User: The target is an ABM domain-containing protein: MTTNTDLQHCIELLKIKVPPAQREEYIHKDAEIWTAALANYPGFLGKQVWLNPNDPTEVILVIHWETREQWKAILQAELDAIEQKFNQELGFNSQIVEVCEYKVQSFL
The starting nanobody, numbered sequentially along its chain: QLQLVESGGGLVQAGGSLRLSCTASGSVYYMGWFRQGPGKEREFVAYIYWDDGSTFYADSVKGRFTISRDNAKNTLYLQMNSLKSEDTAVYYCAASSDPSGRGKVWGKGTRVTVSS

Computed backbone of the complex, before any changes:
């Protein structure tokens, strides 16, 4: 196998609970602040938002990273600054319910 | 919920030393120290990753402050040497159980006053 087939990107998954009336605002602010900031870092491949049609309080953020090492290399002080700005502009409480990471594996 | 208990603050003369402690009630991914001086915004001081012990410092404290951990006691330390009047601040312990940078937990803070 070549080095290209050994590259497996990493998934950062966050499950967020928000007030149901504010879910759309959360998603918009998250994109404007968090996604925009992460897009400037090496290894950021993209981000999806998954919604549960039967649970209006749930937002799942799925961030794709080229490597786990690039994701982990971001200084926590820089991430703290992004989160501080996000919380200040959001104006309401949300809760991170779960954080998971995954390695993508292809079998074809 | 993760809880943090700080101790070790006090009054000290310039040039002196002080050691801060912070005990966490649960699993952490990293812990660190921030401080807020009079009339200033809260600023980063130092942090340590819990798994491999990697450390990071603000430029203003490099060479004077040492962050360390005791995994068995789930306790974070900050050894502060060669203290200056500009180190006067409330020092806050902070922690997170994940690397996202979101949802950080804060202690109540411990006051450090450096007299000239």
């Amino acid at each position: 196998m070549t080095t290209n087939t050994d590259l497996q990107h990493c998934i950062e998954l966050l499950k967020i609970k928000v007030p149901p009336a504010q879910r759309e605002e959360y998603i918009h602010k998250d994109a404007e602040i968090w996604t925009a900031a992460l897009a400037n870092y090496p290894g950021f491949l993209g981000k999806q938002v998954w919604l549960n049609p039967n649970d209006p309080t749930e937002v799942i953020l799925v961030i794709h990273w080229e490597t786990r090492e690039q994701w982990k290399a971001i200084l926590q002080a820089e991430l703290d600054a992004i989160e501080q700005k996000f919380n200040q502009e959001l104006g309401f409480n949300s809760q991170i319910v779960e954080v998971c990471e995954y390695k993508v594996q292809s079998f074809l | 919920q993760l809880q943090l208990v700080e101790s070790g603050g006090g009054l000290v003369q310039a040039g002196g030393s002080l050691r801060l402690s912070c005990t966490a009630s649960g699993s952490v991914y990293y812990m660190g120290w921030f401080r807020q001086g009079p009339g200033k915004e809260r600023e980063f001081v130092a942090y340590i990753y819990w798994d491999d012990g990697s450390t990071f410092y603000a430029d203003s404290v490099k060479g004077r402050f040492t962050i360390s951990r005791d995994n068995a006691k789930n306790t974070l330390y900050l050894q502060m040497n060669s203290l200056k009047s500009e180190d006067t601040a409330v020092y806050y312990c902070a922690a997170s159980s994940d690397p996202s940078g979101r949802g950080k937990v804060w202690g109540k803070g411990t006051r450090v006053t450096v007299s000239s």

Advisor: All structures and outcomes here are predictions, with no measurements behind them.

User: Would Y49->F + P99->Y be a step backward for this binder?

Advisor: Yes, predicted binding worsens. In the starting reference, binder Y49 only skims the target, while P99, in CDR3, rests against target W71 and forms a backbone hydrogen bond with Q76. The variant has no reliable pose, and neither mutation can be blamed alone.

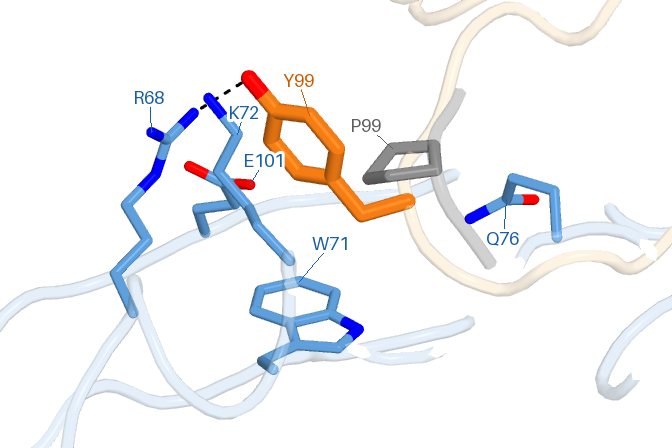
P99->Y near target W71 and Q76, with the old side chain gray, the new one orange and target residues blue. Dashes in these pictures mark polar contacts in a single prediction; a bond that most other predictions lack is treated as absent in the text.

User: Should I expect G101->K to boost binding?

Advisor: No, expect a decline. Binder G101 lies lightly against target Q76, L79, D80 and E83, a helical stretch. Lysine's placement is uncertain, but it may simply lack room.

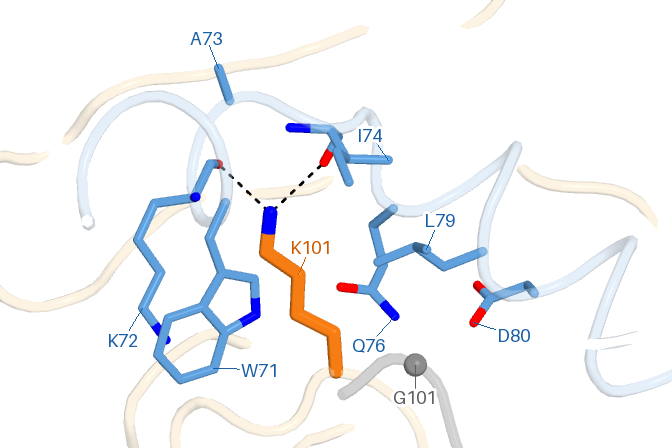
G101->K near target Q76, L79 and D80.

User: I'm tempted to drop Y29->E + R102->I. Would I miss a better binder?

Advisor: No, drop it; computed binding declines. Binder Y29 leans on target K72. Binder R102 hydrogen-bonds to target Y26, lies against W34 and forms salt bridges with D30 and E83. Isoleucine cannot supply those polar links, a plausible cost, though this round doesn't separate the mutations.

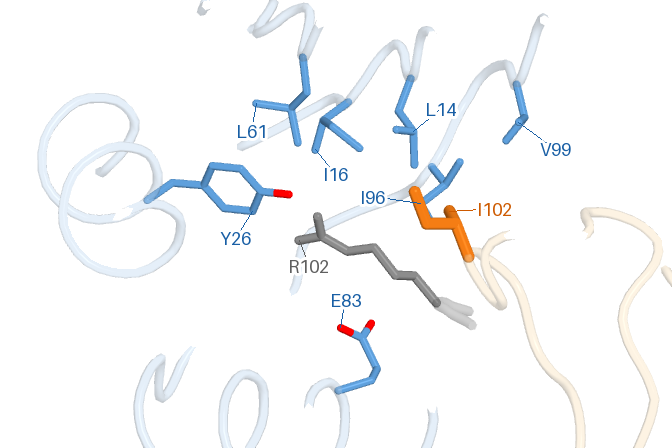
R102->I laid onto the reference pose, near target Y26 and E83.

User: Would P99->Q + G103->R be a step backward?

Advisor: No, a large predicted step forward, and this becomes the reference. Binder Q99 keeps proline's contacts with target W71 and Q76. Where G103 only grazed the target, R103 lies against strand residue I96 and hydrogen-bonds to the backbone of I96 and V97. Arginine's reach and hydrogen-bond donors probably suit that strand, although Q99 may also contribute.

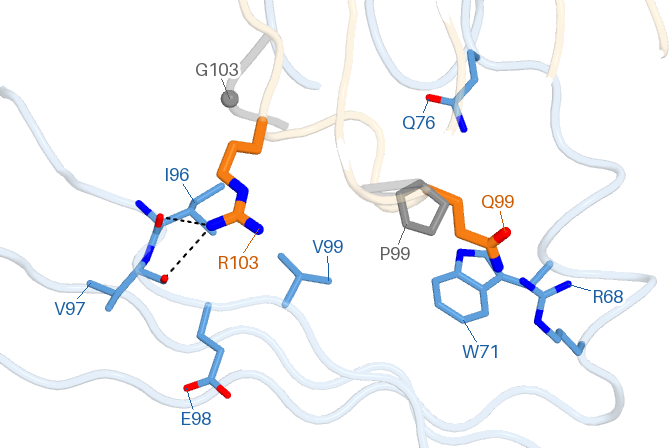
P99->Q + G103->R with target W71, Q76, I96 and V97.

User: Should I expect a boost from Y47->G + D52->P?

Advisor: No, expect a steep decline. Around CDR2, binder Y47 sits against target Q76 and A77, and binder D52 forms a salt bridge with target K72. The variant's pose is unresolved, but losing the ring, losing the charge or distorting the backbone could each matter.

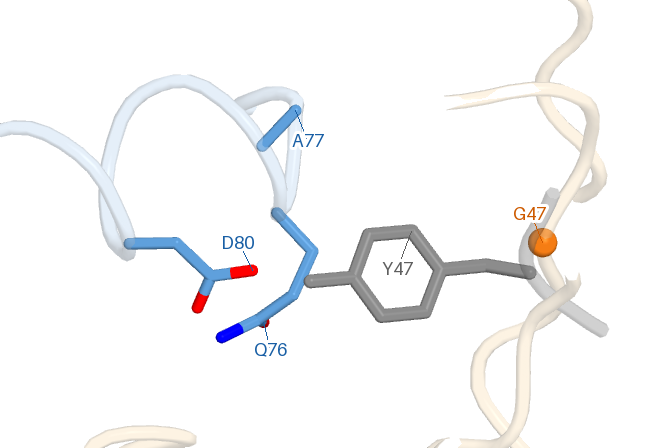
Y47->G near target Q76, A77 and D80.

User: If I drop G101->E, am I missing a better binder?

Advisor: No, predicted binding falls sharply. No dependable pose emerges, but glutamate would add bulk where glycine brushes target W34 and L79, and negative charge near target D80 and E83.

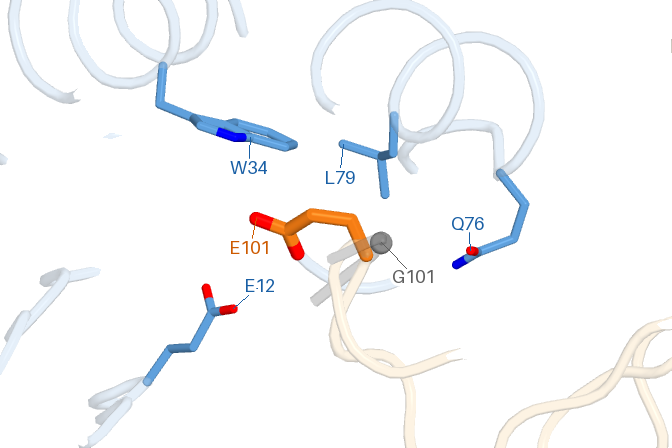
G101->E near target W34, Q76 and L79.

User: Would G101->W set the binder back?

Advisor: Yes, modelled binding is far worse, and the variant cannot be placed reliably. Tryptophan is uncharged, so crowding looks a likelier common explanation at this position than charge.

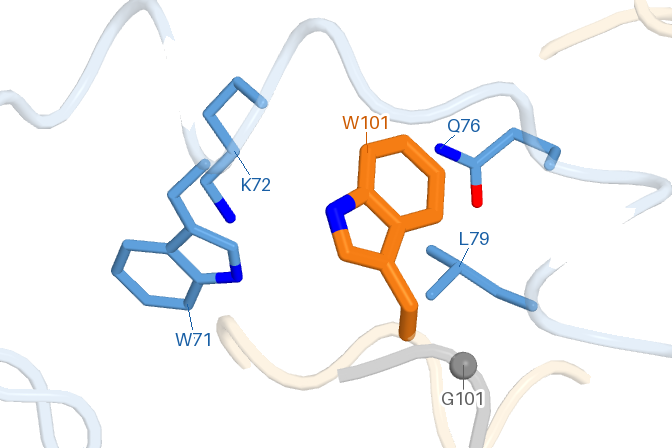
G101->W near target W71, Q76 and L79.

User: Should I expect G101->S to boost binding?

Advisor: No, expect a large decline. Serine nestles against target L79, which glycine only brushed, so the contacts don't explain the loss. Perhaps the loop needs a backbone shape that only glycine adopts easily.

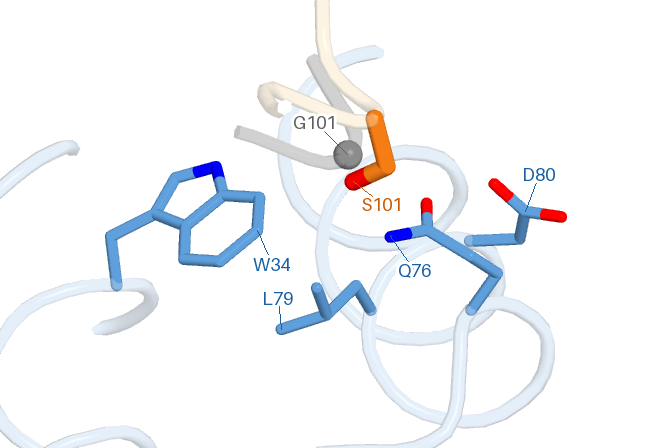
G101->S near target W34, L79 and D80.

User: I'm tempted to skip Y47->H + S100->W. Would I lose a better binder?

Advisor: No, skip it; predicted binding is much weaker. Histidine offers a smaller ring to target Q76 and A77. Binder S100 lies close to target E12, L14, W34, L79 and V99, where tryptophan may not fit. With the pose uncertain, either could be responsible.

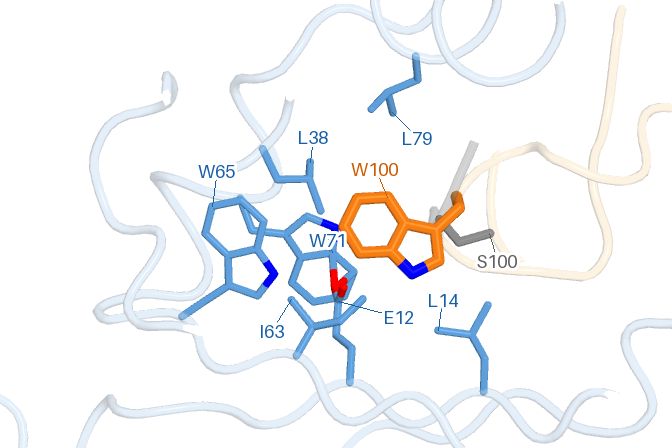
S100->W near target E12, L14 and L79.

User: Would R103->M be a step backward?

Advisor: Yes, computed binding worsens greatly. Methionine is long, but its side chain cannot donate arginine's hydrogen bonds to the backbone of target I96 and V97. No trustworthy pose results, but this single mutation suggests those bonds matter.

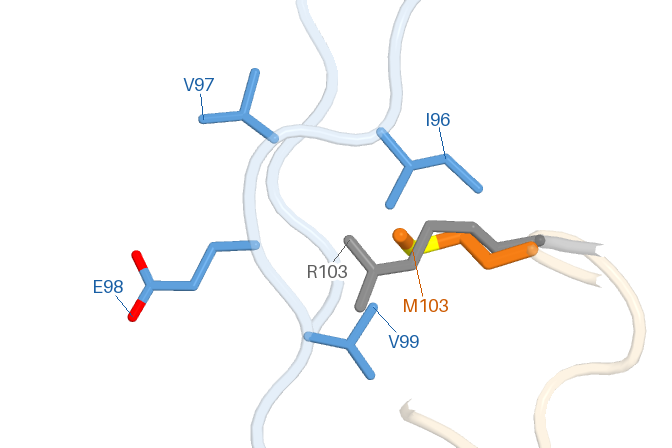
R103->M beside target I96, V97 and V99.

User: Is R102->K likely to boost binding?

Advisor: No, expect a sharp decline. Lysine keeps the charge but lacks arginine's flat, branched tip. Its contacts are unknown, but that tip probably lets binder R102 engage target Y26, D30 and E83 together while resting on W34.

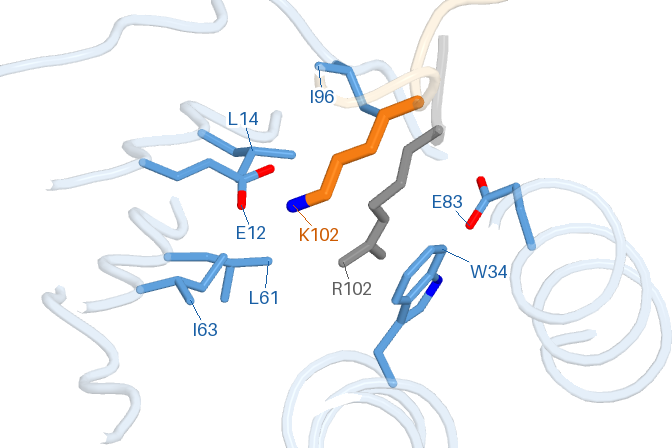
R102->K laid onto the reference pose, near target W34 and E83.

User: Would dropping D98->M from the panel mean missing a better binder?

Advisor: No, drop it; predicted binding declines steeply. Binder D98 rests against target V99, a hydrophobic neighbor that might seem to suit methionine. The variant has no convincing pose, and that contact doesn't explain the preference for aspartate.

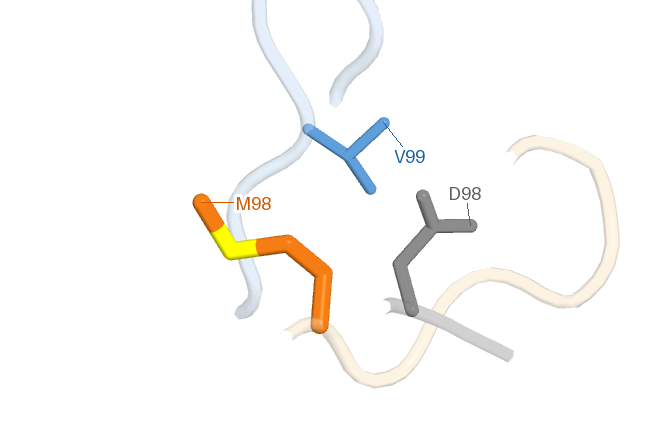
D98->M beside target V99.

User: Would Y30->W be a step backward?

Advisor: No, a big step forward in predicted binding, making this the reference. In CDR1, binder W30 lies against target Q76 and hydrogen-bonds to it, as tyrosine did. Elsewhere, binder R42 gains a salt bridge with target D80, and binder Q99 gains a hydrogen bond to the backbone of target W71. The broader ring may seat the whole interface better while retaining a hydrogen-bond donor.

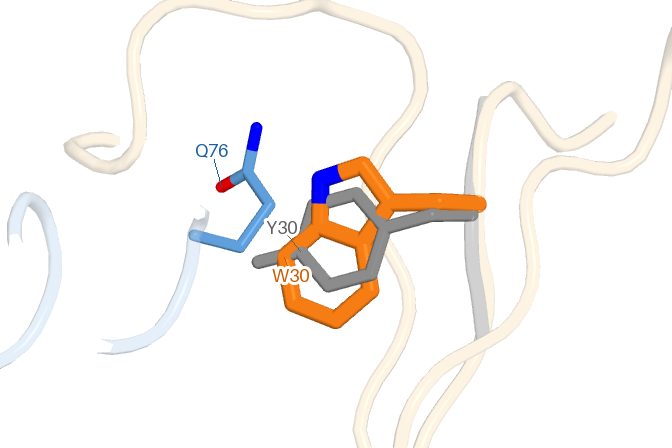
Y30->W beside target Q76.

User: Should I expect Q99->V + K104->A to boost binding?

Advisor: No, expect a large loss. Valine still touches target W71 and keeps the backbone bond to Q76, but loses glutamine's hydrogen bond to the W71 backbone. Alanine gives up binder K104's salt bridge with target D80, and binder R103 loses contact with target V99. New contacts from binder Y47 to target L75 and binder R102 to target I96 apparently don't compensate.

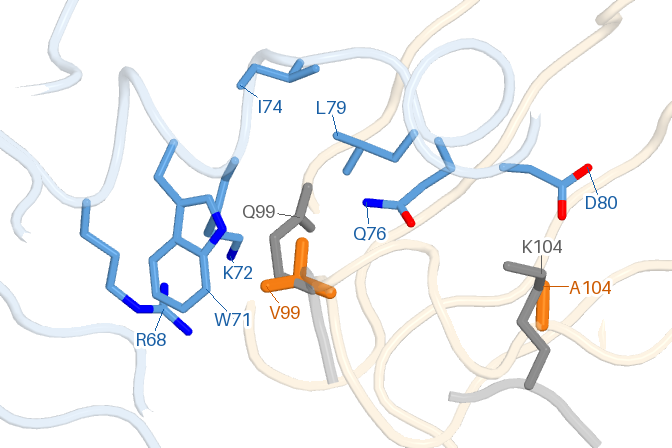
Q99->V + K104->A with target W71, Q76 and D80.

User: I'm tempted to drop S100->M + R102->P. Would I miss an improvement?

Advisor: No, modelled binding is far weaker, with no settled pose. Proline cannot reproduce binder R102's links to target Y26, D30 and E83, and may bend the loop. Methionine could also crowd the space that serine occupies.

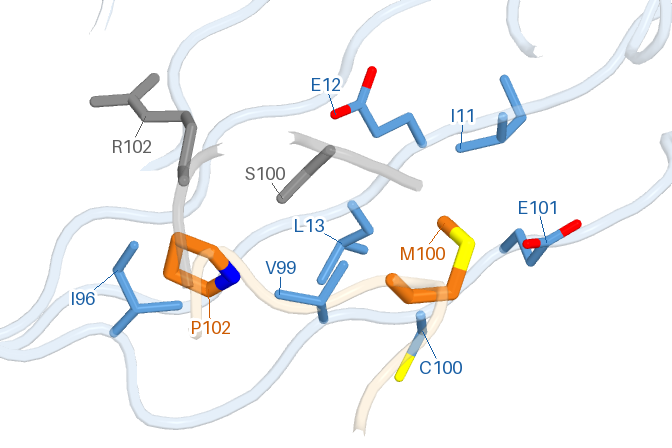
S100->M + R102->P laid onto the reference pose, near target E12, I96 and V99.

User: Would Y29->F + Q99->D set the binder back?

Advisor: Yes, predicted binding worsens greatly. In the reference, binder Y29 hydrogen-bonds to target R68, and phenylalanine lacks the hydroxyl. Aspartate is shorter than glutamine and cannot donate its hydrogen bond to the backbone of target W71. Both explanations are tentative, since the variant's position is unclear.

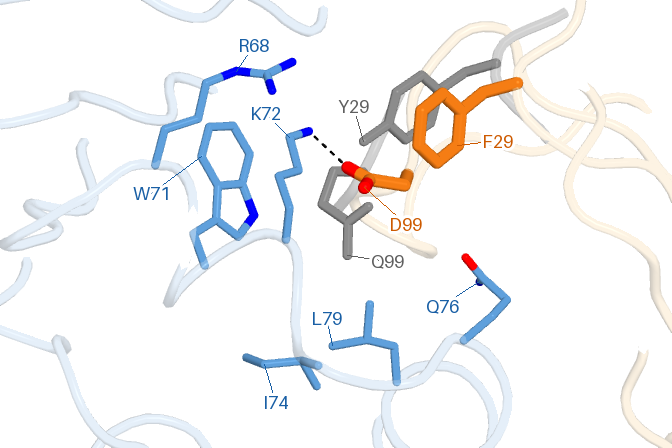
Y29->F + Q99->D near target R68, W71 and K72.

User: Should I expect a boost from Q99->I + R103->S?

Advisor: No, expect a steep decline. Isoleucine touches target R68, W71 and K72 but loses the hydrogen bond to the W71 backbone. Serine scarcely reaches target V99 and gives up arginine's hold on I96 and V97. Other contacts shift too: binder D51 gains a salt bridge with target R68, and binder Y29 switches from target R68 to target E101, while binder R42 and R102 lose their links to target D80 and Y26, respectively. The losses seem to outweigh the gains.

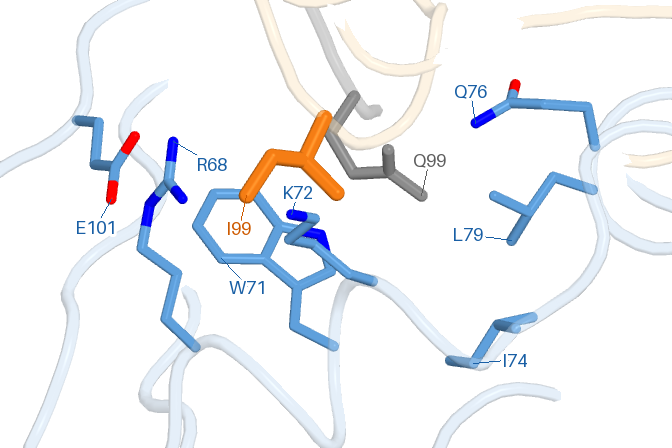
Q99->I near target R68, W71 and K72.

User: Which design ranks best overall?

Advisor: The best predicted binder carries Y30->W + P99->Q + G103->R: QLQLVESGGGLVQAGGSLRLSCTASGSVYWMGWFRQGPGKEREFVAYIYWDDGSTFYADSVKGRFTISRDNAKNTLYLQMNSLKSEDTAVYYCAASSDQSGRRKVWGKGTRVTVSS

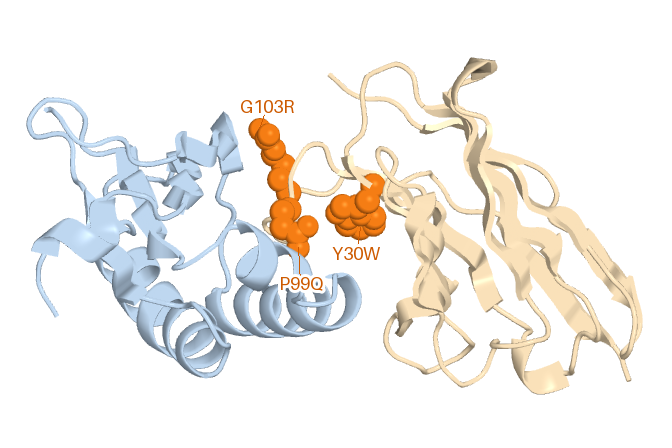
The final complex, with the target pale blue, the binder pale orange and side chains changed from the start as orange spheres.

User: What does this target want from a binder?

Advisor: The predictions favor a CDR3 that grips both helices and a strand. Binder R102 ties together target Y26, D30, W34 and E83, while binder R103 holds target I96, V97 and V99. Binder Q99 bonds to the backbone of target W71, and binder K104 pairs with target D80, though neither is changed alone.

Outside that loop, they favor aromatic hydrogen-bond donors, binder W30 and Y47, against target Q76. Supporting contacts join binder Y29 to target R68, binder D51 and D52 to target K72, and binder R42 to target D80.

They also favor keeping binder G101 and D98 and, less certainly, a small residue at 100. They argue against adding even a small side chain at 101, replacing R102 even with lysine, or trading hydrogen-bonding side chains for purely hydrophobic ones.